Researcher: The target is a bacterial protein containing an ABM domain, and the site spans helices, strands and loops. The binder is a nanobody.

Target: MAQVAFHNSYKLKKGVSTAEFVRVVEQLNREYISKQRGYLSFELLVDGETWADITKFETKEDAETFARCGTPNAFAQKFYSFINLNSCTSHLYTIEKTFQ

Starting nanobody: QVQLQESGGGLVQAGGSLRLSCTTSGRTSDLVFISWFRQAPGEEREFVGAILLVSGETYYADSVKGRFTISRDNAKNTFYLQMNSLKTEDTAVYYCAAKDSYYAFRRPEFYNYWGQGTQVTVSS

Co-folded model of the target and the binder:
């Protein structure tokens, strides 16, 4: 039962390697995100210069805990070093319905 | 483990200025952002601005950009919100908040620590 999608949208800083960014995101997911309580899935998306990630959780509480808790510093610092934080927006969506 | 105390609120005439202070104490070494939010009666808390502690870079809501400035005094663990060219729509309770993560720094529901708030009233 997927209950919540945590959605973040952003642009990368000028001049950063997108291939390196994707590798860092893969490592962050493997080492941290996928181990979080209630974790269901993680997707990294791109459209032109706009990137997004979507993490799905079993419950609203699990997603809120993830959004509030600090990411372990080494992976978090590396990940956020790629992101233009001024461009970042975040939403916590309740998954109202899934249509097959 | 982190305590925040706002001060400096009050009544000010439109076009005037006011400086709010936020003093931090406790276990502050893991904090990522110090931010200001405001809440007018009957409204939800609204993002005003943030400072990223590792770099000192600041971010502002469009409604206050160019009028409000966040600064810090490293020696006193104090952060300031300088509010210039105040308008009646700036009337609100202003909150200092802190978080120990990077995501969603404009969203009040993702902040770990909050001050009690200080009232700012801008009269016409």

Modeller: All structures and binding outcomes here are computed predictions, not measurements. Numbering is sequential, with no antibody scheme. Initially, the nanobody's CDR3 loop makes most contacts, while its CDR2 touches target L85 and N86. Each design modifies the parent sequence, the best so far, and only improvements carry forward.

Researcher: I only have budget for better binders. Does R107K with F110Y, both in CDR3, qualify?

Modeller: It doesn't; predicted binding is flat. Lysine loses arginine's hydrogen bond to the target's S90 backbone, and the ring at 110 shifts from target A67 and L92 to R68. Binder Y103 also leaves target Y80.

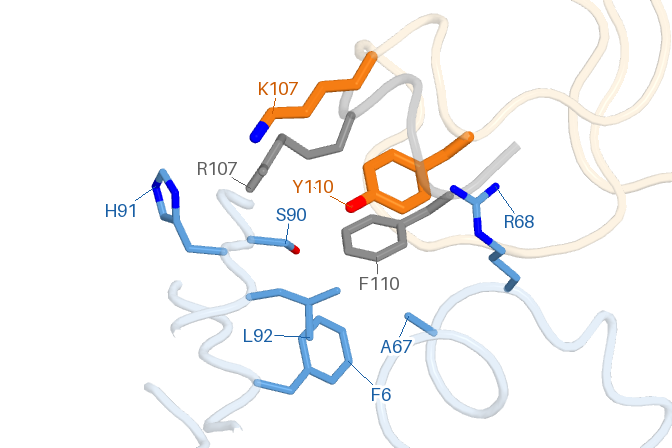
R107K and F110Y near target A67, R68, S90 and L92, with old side chains gray, new ones orange and target residues blue. Dashes in these pictures mark polar contacts in a single prediction; the text follows the consensus of the predictions, so the two can differ.

Researcher: Is F110Y alone a help, a hindrance, or neither?

Modeller: Neither, by the prediction. Tyrosine keeps target A67 and trades L92 for R68, so the ring seems to tolerate an added hydroxyl.

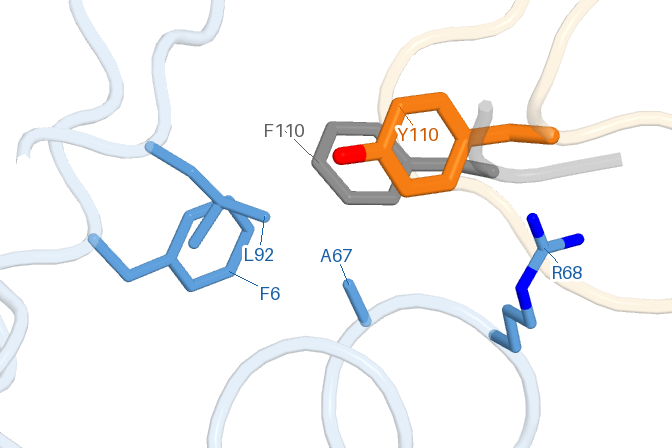
F110Y near target A67, R68 and L92.

Researcher: Is F105V, in CDR3, bad news for binding?

Modeller: No, the prediction is neutral. The smaller valine loses target L85, but binder F33 picks it up and binder Y102 gains contacts with target Q77 and Y80, which may compensate.

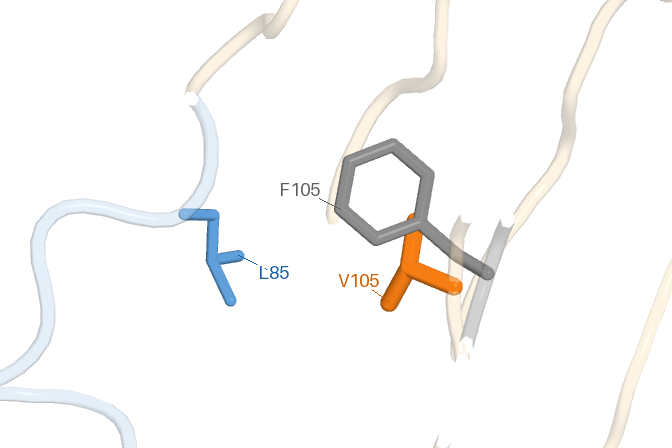
F105V beside target L85.

Researcher: With D100K, in CDR3, is binding tightened or loosened?

Modeller: Tightened, in the model, and this becomes the parent sequence. Both residues only graze target R68 and G70, so contacts don't explain why reversing the charge helps.

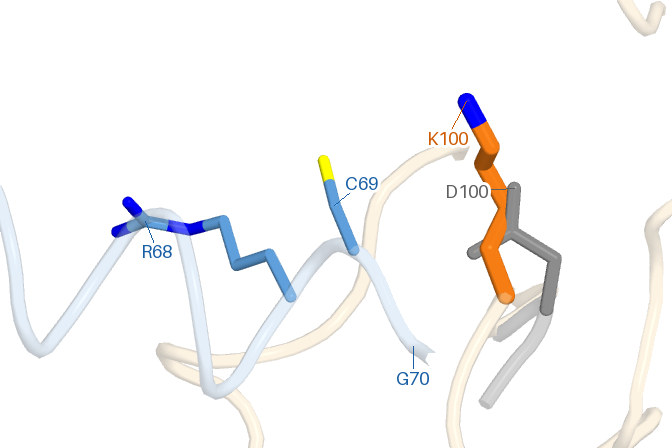
D100K near target R68, C69 and G70.

Researcher: Is the CDR3 pair Y103N and F110P worth pursuing?

Modeller: No, it is predicted to bind worse. Asparagine keeps target F6 but loses Y80, while proline gives up phenylalanine's packing against target E64, A67 and R68. Lost aromatic surface or proline's backbone constraint could be responsible; neither mutation is isolated.

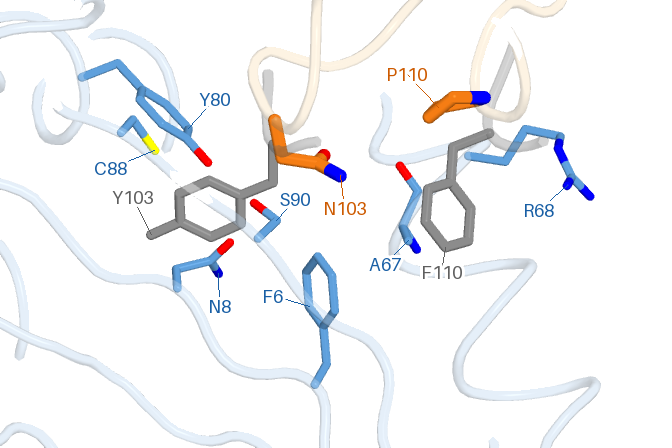
Y103N and F110P near target F6, A67, R68 and Y80.

Researcher: Does V54E, in CDR2, earn a place in my budget?

Modeller: It doesn't; computed binding is level. Valine only brushes target Q77 and glutamate finds no lasting partner, so little is lost or gained.

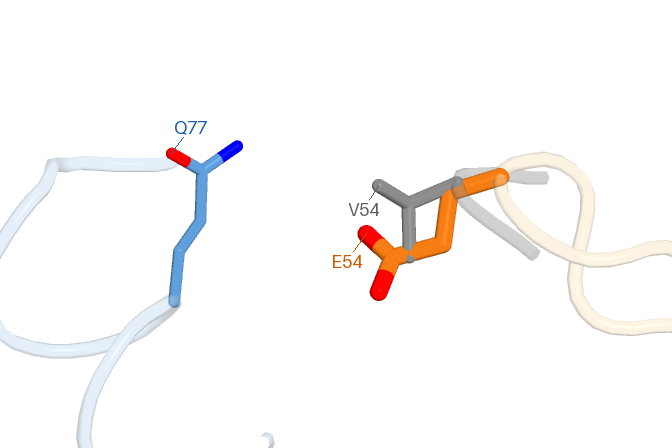
V54E beside target Q77.

Researcher: What is your verdict on Y103V?

Modeller: A predicted help, and it joins the parent sequence. Tyrosine lies against target F6 and Y80; valine nestles among F6, F66 and A67. Binder A104 and F110 now reach target F6 too. A compact hydrophobic residue may let CDR3 settle closer to this nonpolar patch.

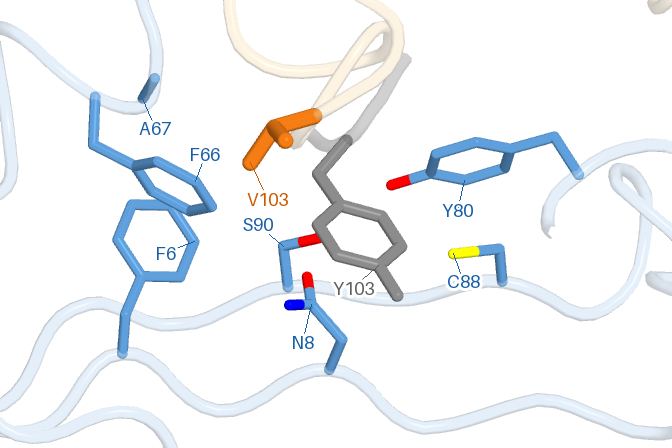
Y103V near target F6, F66, A67 and Y80.

Researcher: Does E109Q, in CDR3, spell trouble?

Modeller: No, modelled binding holds steady. Glutamate skims target R68, while glutamine hydrogen-bonds to it through the binder's backbone. The negative charge appears dispensable.

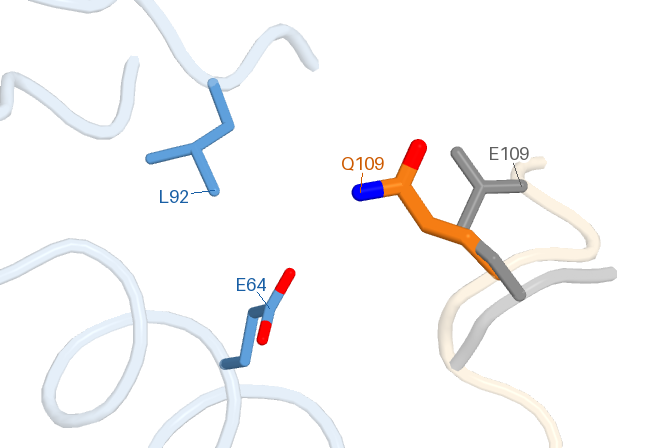
E109Q near target E64 and L92.

Researcher: Does R107M tighten or loosen binding?

Modeller: Seemingly neither, as modelled. Methionine rests against target S90 instead of hydrogen-bonding to its backbone. As with the earlier lysine, that bond looks replaceable.

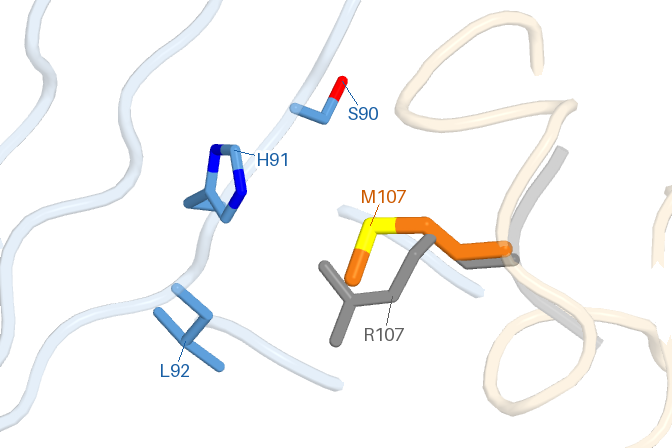
R107M near target S90, H91 and L92.

Researcher: Is E57R, in CDR2, worth following up?

Modeller: No, predicted binding is far worse, and the nanobody cannot be placed reliably. Glutamate has no stable contact in the parent sequence, but target K13 is nearby. Repulsion between arginine and that lysine is plausible, though uncertain.

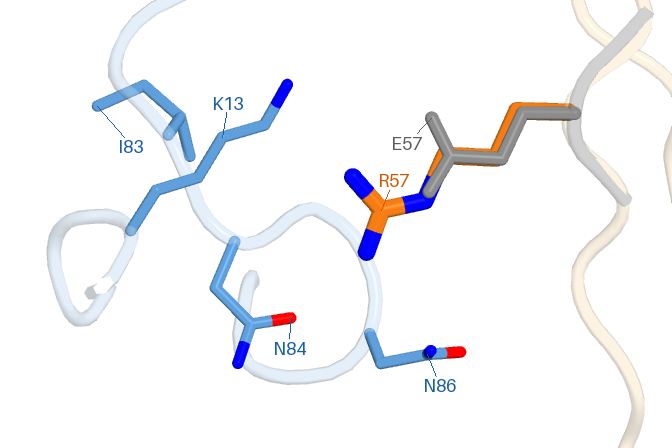
E57R laid onto the parent sequence's pose, near target K13, I83, N84 and N86.

Researcher: Does K99A with F110L, both in CDR3, qualify as an improvement?

Modeller: It doesn't; predicted binding goes down. Alanine loses lysine's hydrogen bond to the target's A67 backbone. Leucine merely grazes target R68, where phenylalanine covers F6, E64, A67 and R68. Binder V103 and A104 lose packing too, suggesting a less snug loop, though either mutation could be responsible.

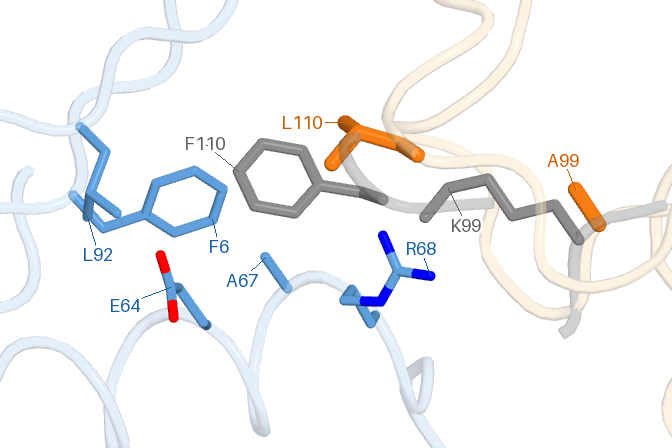
K99A and F110L near target F6, E64, A67 and R68.

Researcher: S55D with Y59M, in CDR2: help, hindrance, or neither?

Modeller: A large help in the prediction, and both enter the parent sequence. Position 55 has no lasting contact before or after, and methionine lies against target L85 and N86, as tyrosine does. Elsewhere, binder F33 and L52 gain packing against target Y80, and binder S29 gains a backbone hydrogen bond to target N73, while some CDR3 contacts go. Flexible methionine might let the nanobody reseat, but the credit belongs to the pair.

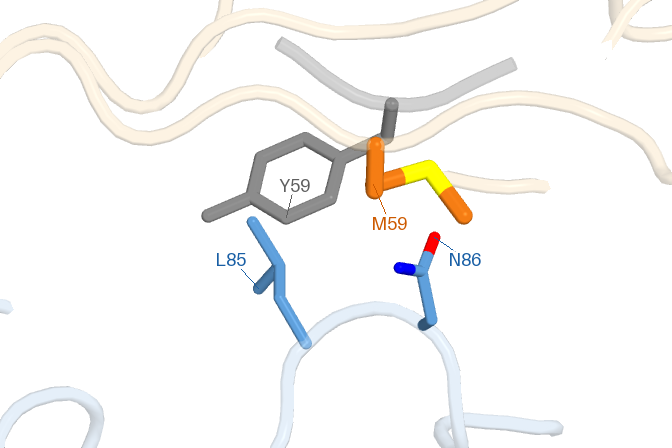
Y59M beside target L85 and N86.

Researcher: Is F110L on its own bad news?

Modeller: Yes, predicted binding suffers. Leucine keeps target E64, A67 and R68 but loses F6, and the new contacts of binder S29, F33 and L52 disappear. An aromatic ring seems to fill this spot better.

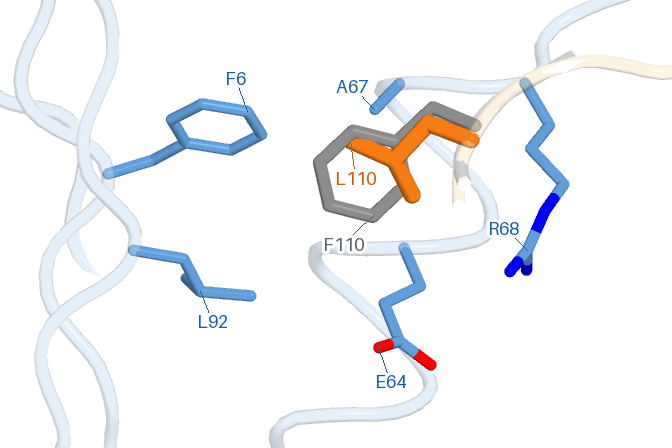
F110L near target F6, E64, A67 and R68.

Researcher: With A104H, in CDR3, is binding tighter or looser?

Modeller: Much looser, the model suggests. Histidine keeps alanine's contact with target F6, adds S90 and H91, and hydrogen-bonds to S90. However, binder R107 loses its bond to target S90, and binder F110 loses target F6. The bulkier residue probably crowds its neighbours.

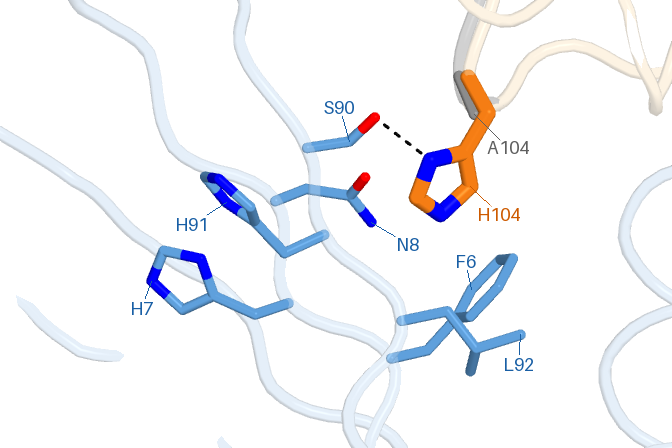
A104H near target F6, S90 and H91.

Researcher: Should I pursue L52D in CDR2 with S101Y in CDR3?

Modeller: No, that design is expected to bind far worse. Aspartate loses leucine's packing against target Y80. Tyrosine reaches target Y32, F66, G70, T71 and A76, but forfeits serine's hydrogen bonds to the target backbone at F66 and A67. Both the lost bonds and a charge beside nonpolar surface could contribute.

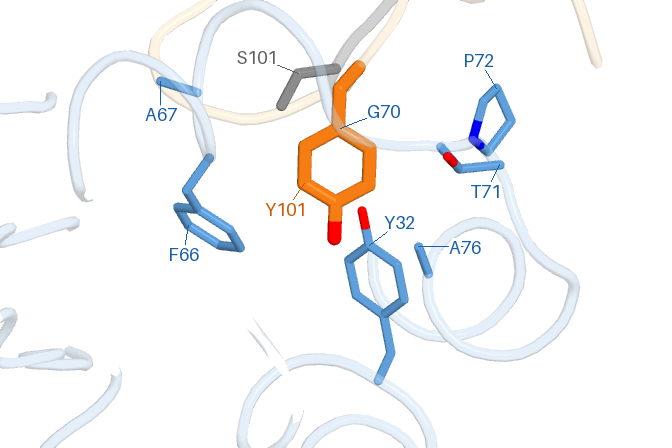
S101Y near target Y32, F66, G70, T71 and A76.

Researcher: Does L52M with S101R make the budget?

Modeller: It doesn't; predicted binding is flat. Methionine keeps target Y80 and adds L85. Arginine replaces serine's hydrogen bonds with others, to target Y32 and the backbone of C69 and T71. Preserving hydrophobic packing and hydrogen bonding may explain the even trade.

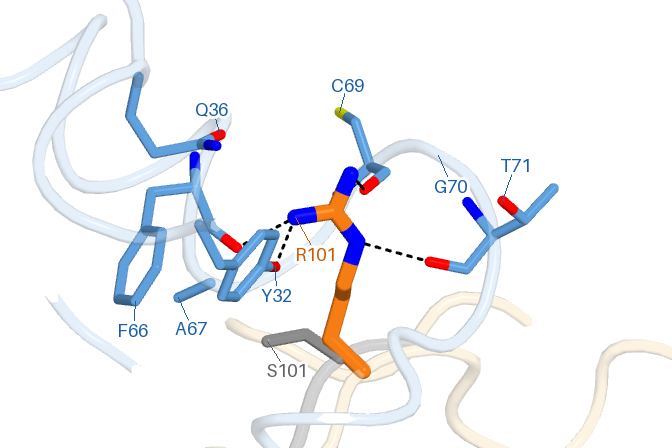
S101R near target Y32, C69, G70 and T71.

Researcher: What is the verdict on T58Y, in CDR2?

Modeller: Neither help nor hindrance, as computed. Threonine brushes target L85, and tyrosine brushes N86. Binder S29, F33 and L52 lose their contacts with target N73 and Y80 here too, so those losses alone need not be costly.

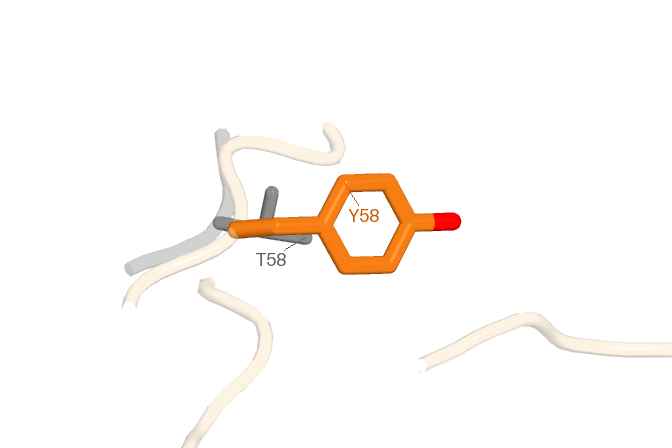
T58Y, with no target residue close enough to draw.

Researcher: Is S29T, in CDR1, bad news?

Modeller: No, the predicted effect is neutral. The hydrogen bond to target N73 survives, presumably because it uses the binder's backbone.

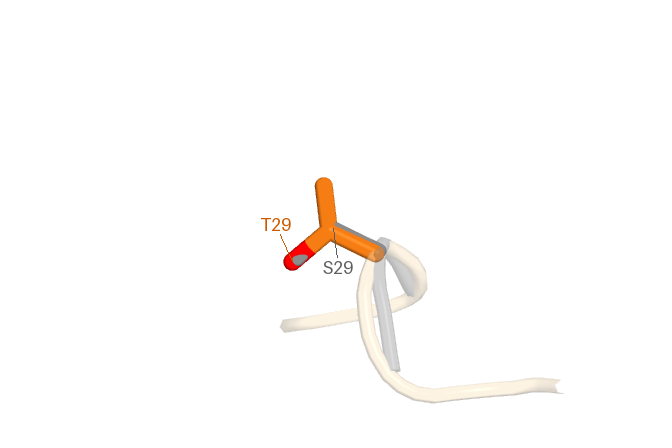
S29T, with no target residue within drawing range.

Researcher: Do S101W and F105Y together tighten or loosen binding?

Modeller: They loosen it, by the prediction. Tryptophan lies against target Y32, A76 and the C69 to T71 loop, but loses serine's hydrogen bonds. Tyrosine bonds to the target's L85 backbone, yet lacks phenylalanine's packing against target Y80 and C88. Either loss could matter.

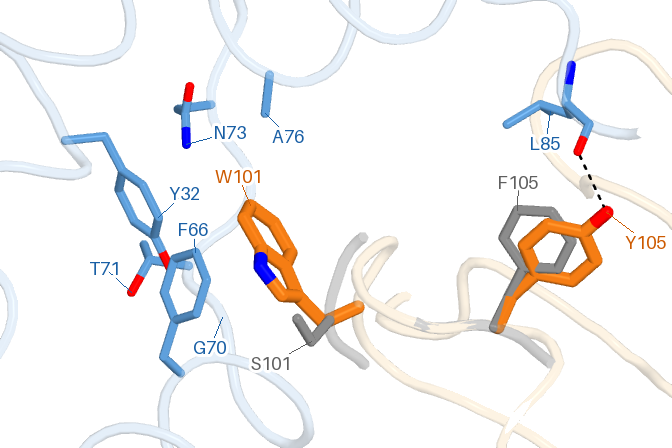
S101W and F105Y near target Y32, G70, T71, A76 and L85.

Researcher: Which design is best overall?

Modeller: The one carrying S55D, Y59M, D100K and Y103V. It is predicted to bind far better than the starting nanobody, with a confidently modelled interface.

Final nanobody: QVQLQESGGGLVQAGGSLRLSCTTSGRTSDLVFISWFRQAPGEEREFVGAILLVDGETMYADSVKGRFTISRDNAKNTFYLQMNSLKTEDTAVYYCAAKKSYVAFRRPEFYNYWGQGTQVTVSS

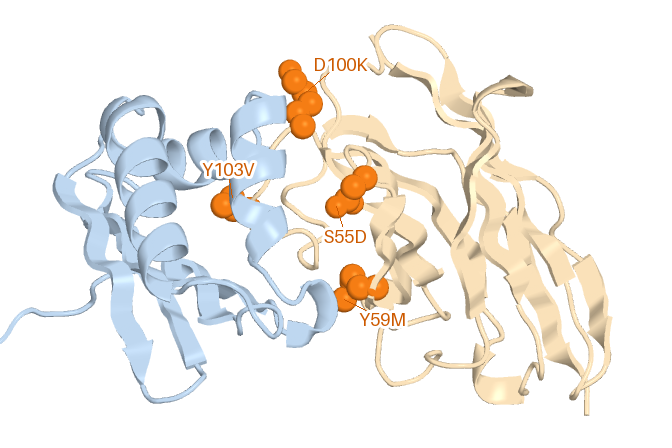
The final complex, with the target pale blue, the binder pale orange and side chains that differ from the start as orange spheres.

Researcher: What does this target want from a binder?

Modeller: The predictions favor a CDR3 fitted closely to target F6, F66 and A67, with a compact hydrophobic residue at binder position 103, a small one at 104 and an aromatic ring at 110. Binder K99, S101 and R106 hydrogen-bond to the target's backbone, while binder Y102 sits among target F66, F79 and Y80.

In CDR2, they favor hydrophobic residues at 52 and 59, facing target Y80 and L85, with M59 supported only alongside D55. They also favor keeping binder E57, which forms a salt bridge with target K13 in the final design. Binder positions 29, 54, 58, 107 and 109 tolerate the mutations tried, and 105 accepts valine.

The predictions argue against arginine at 57, histidine's bulk at 104 and leucine at 110. On evidence from paired mutations only, they also discourage aspartate at 52 and large aromatic rings at 101.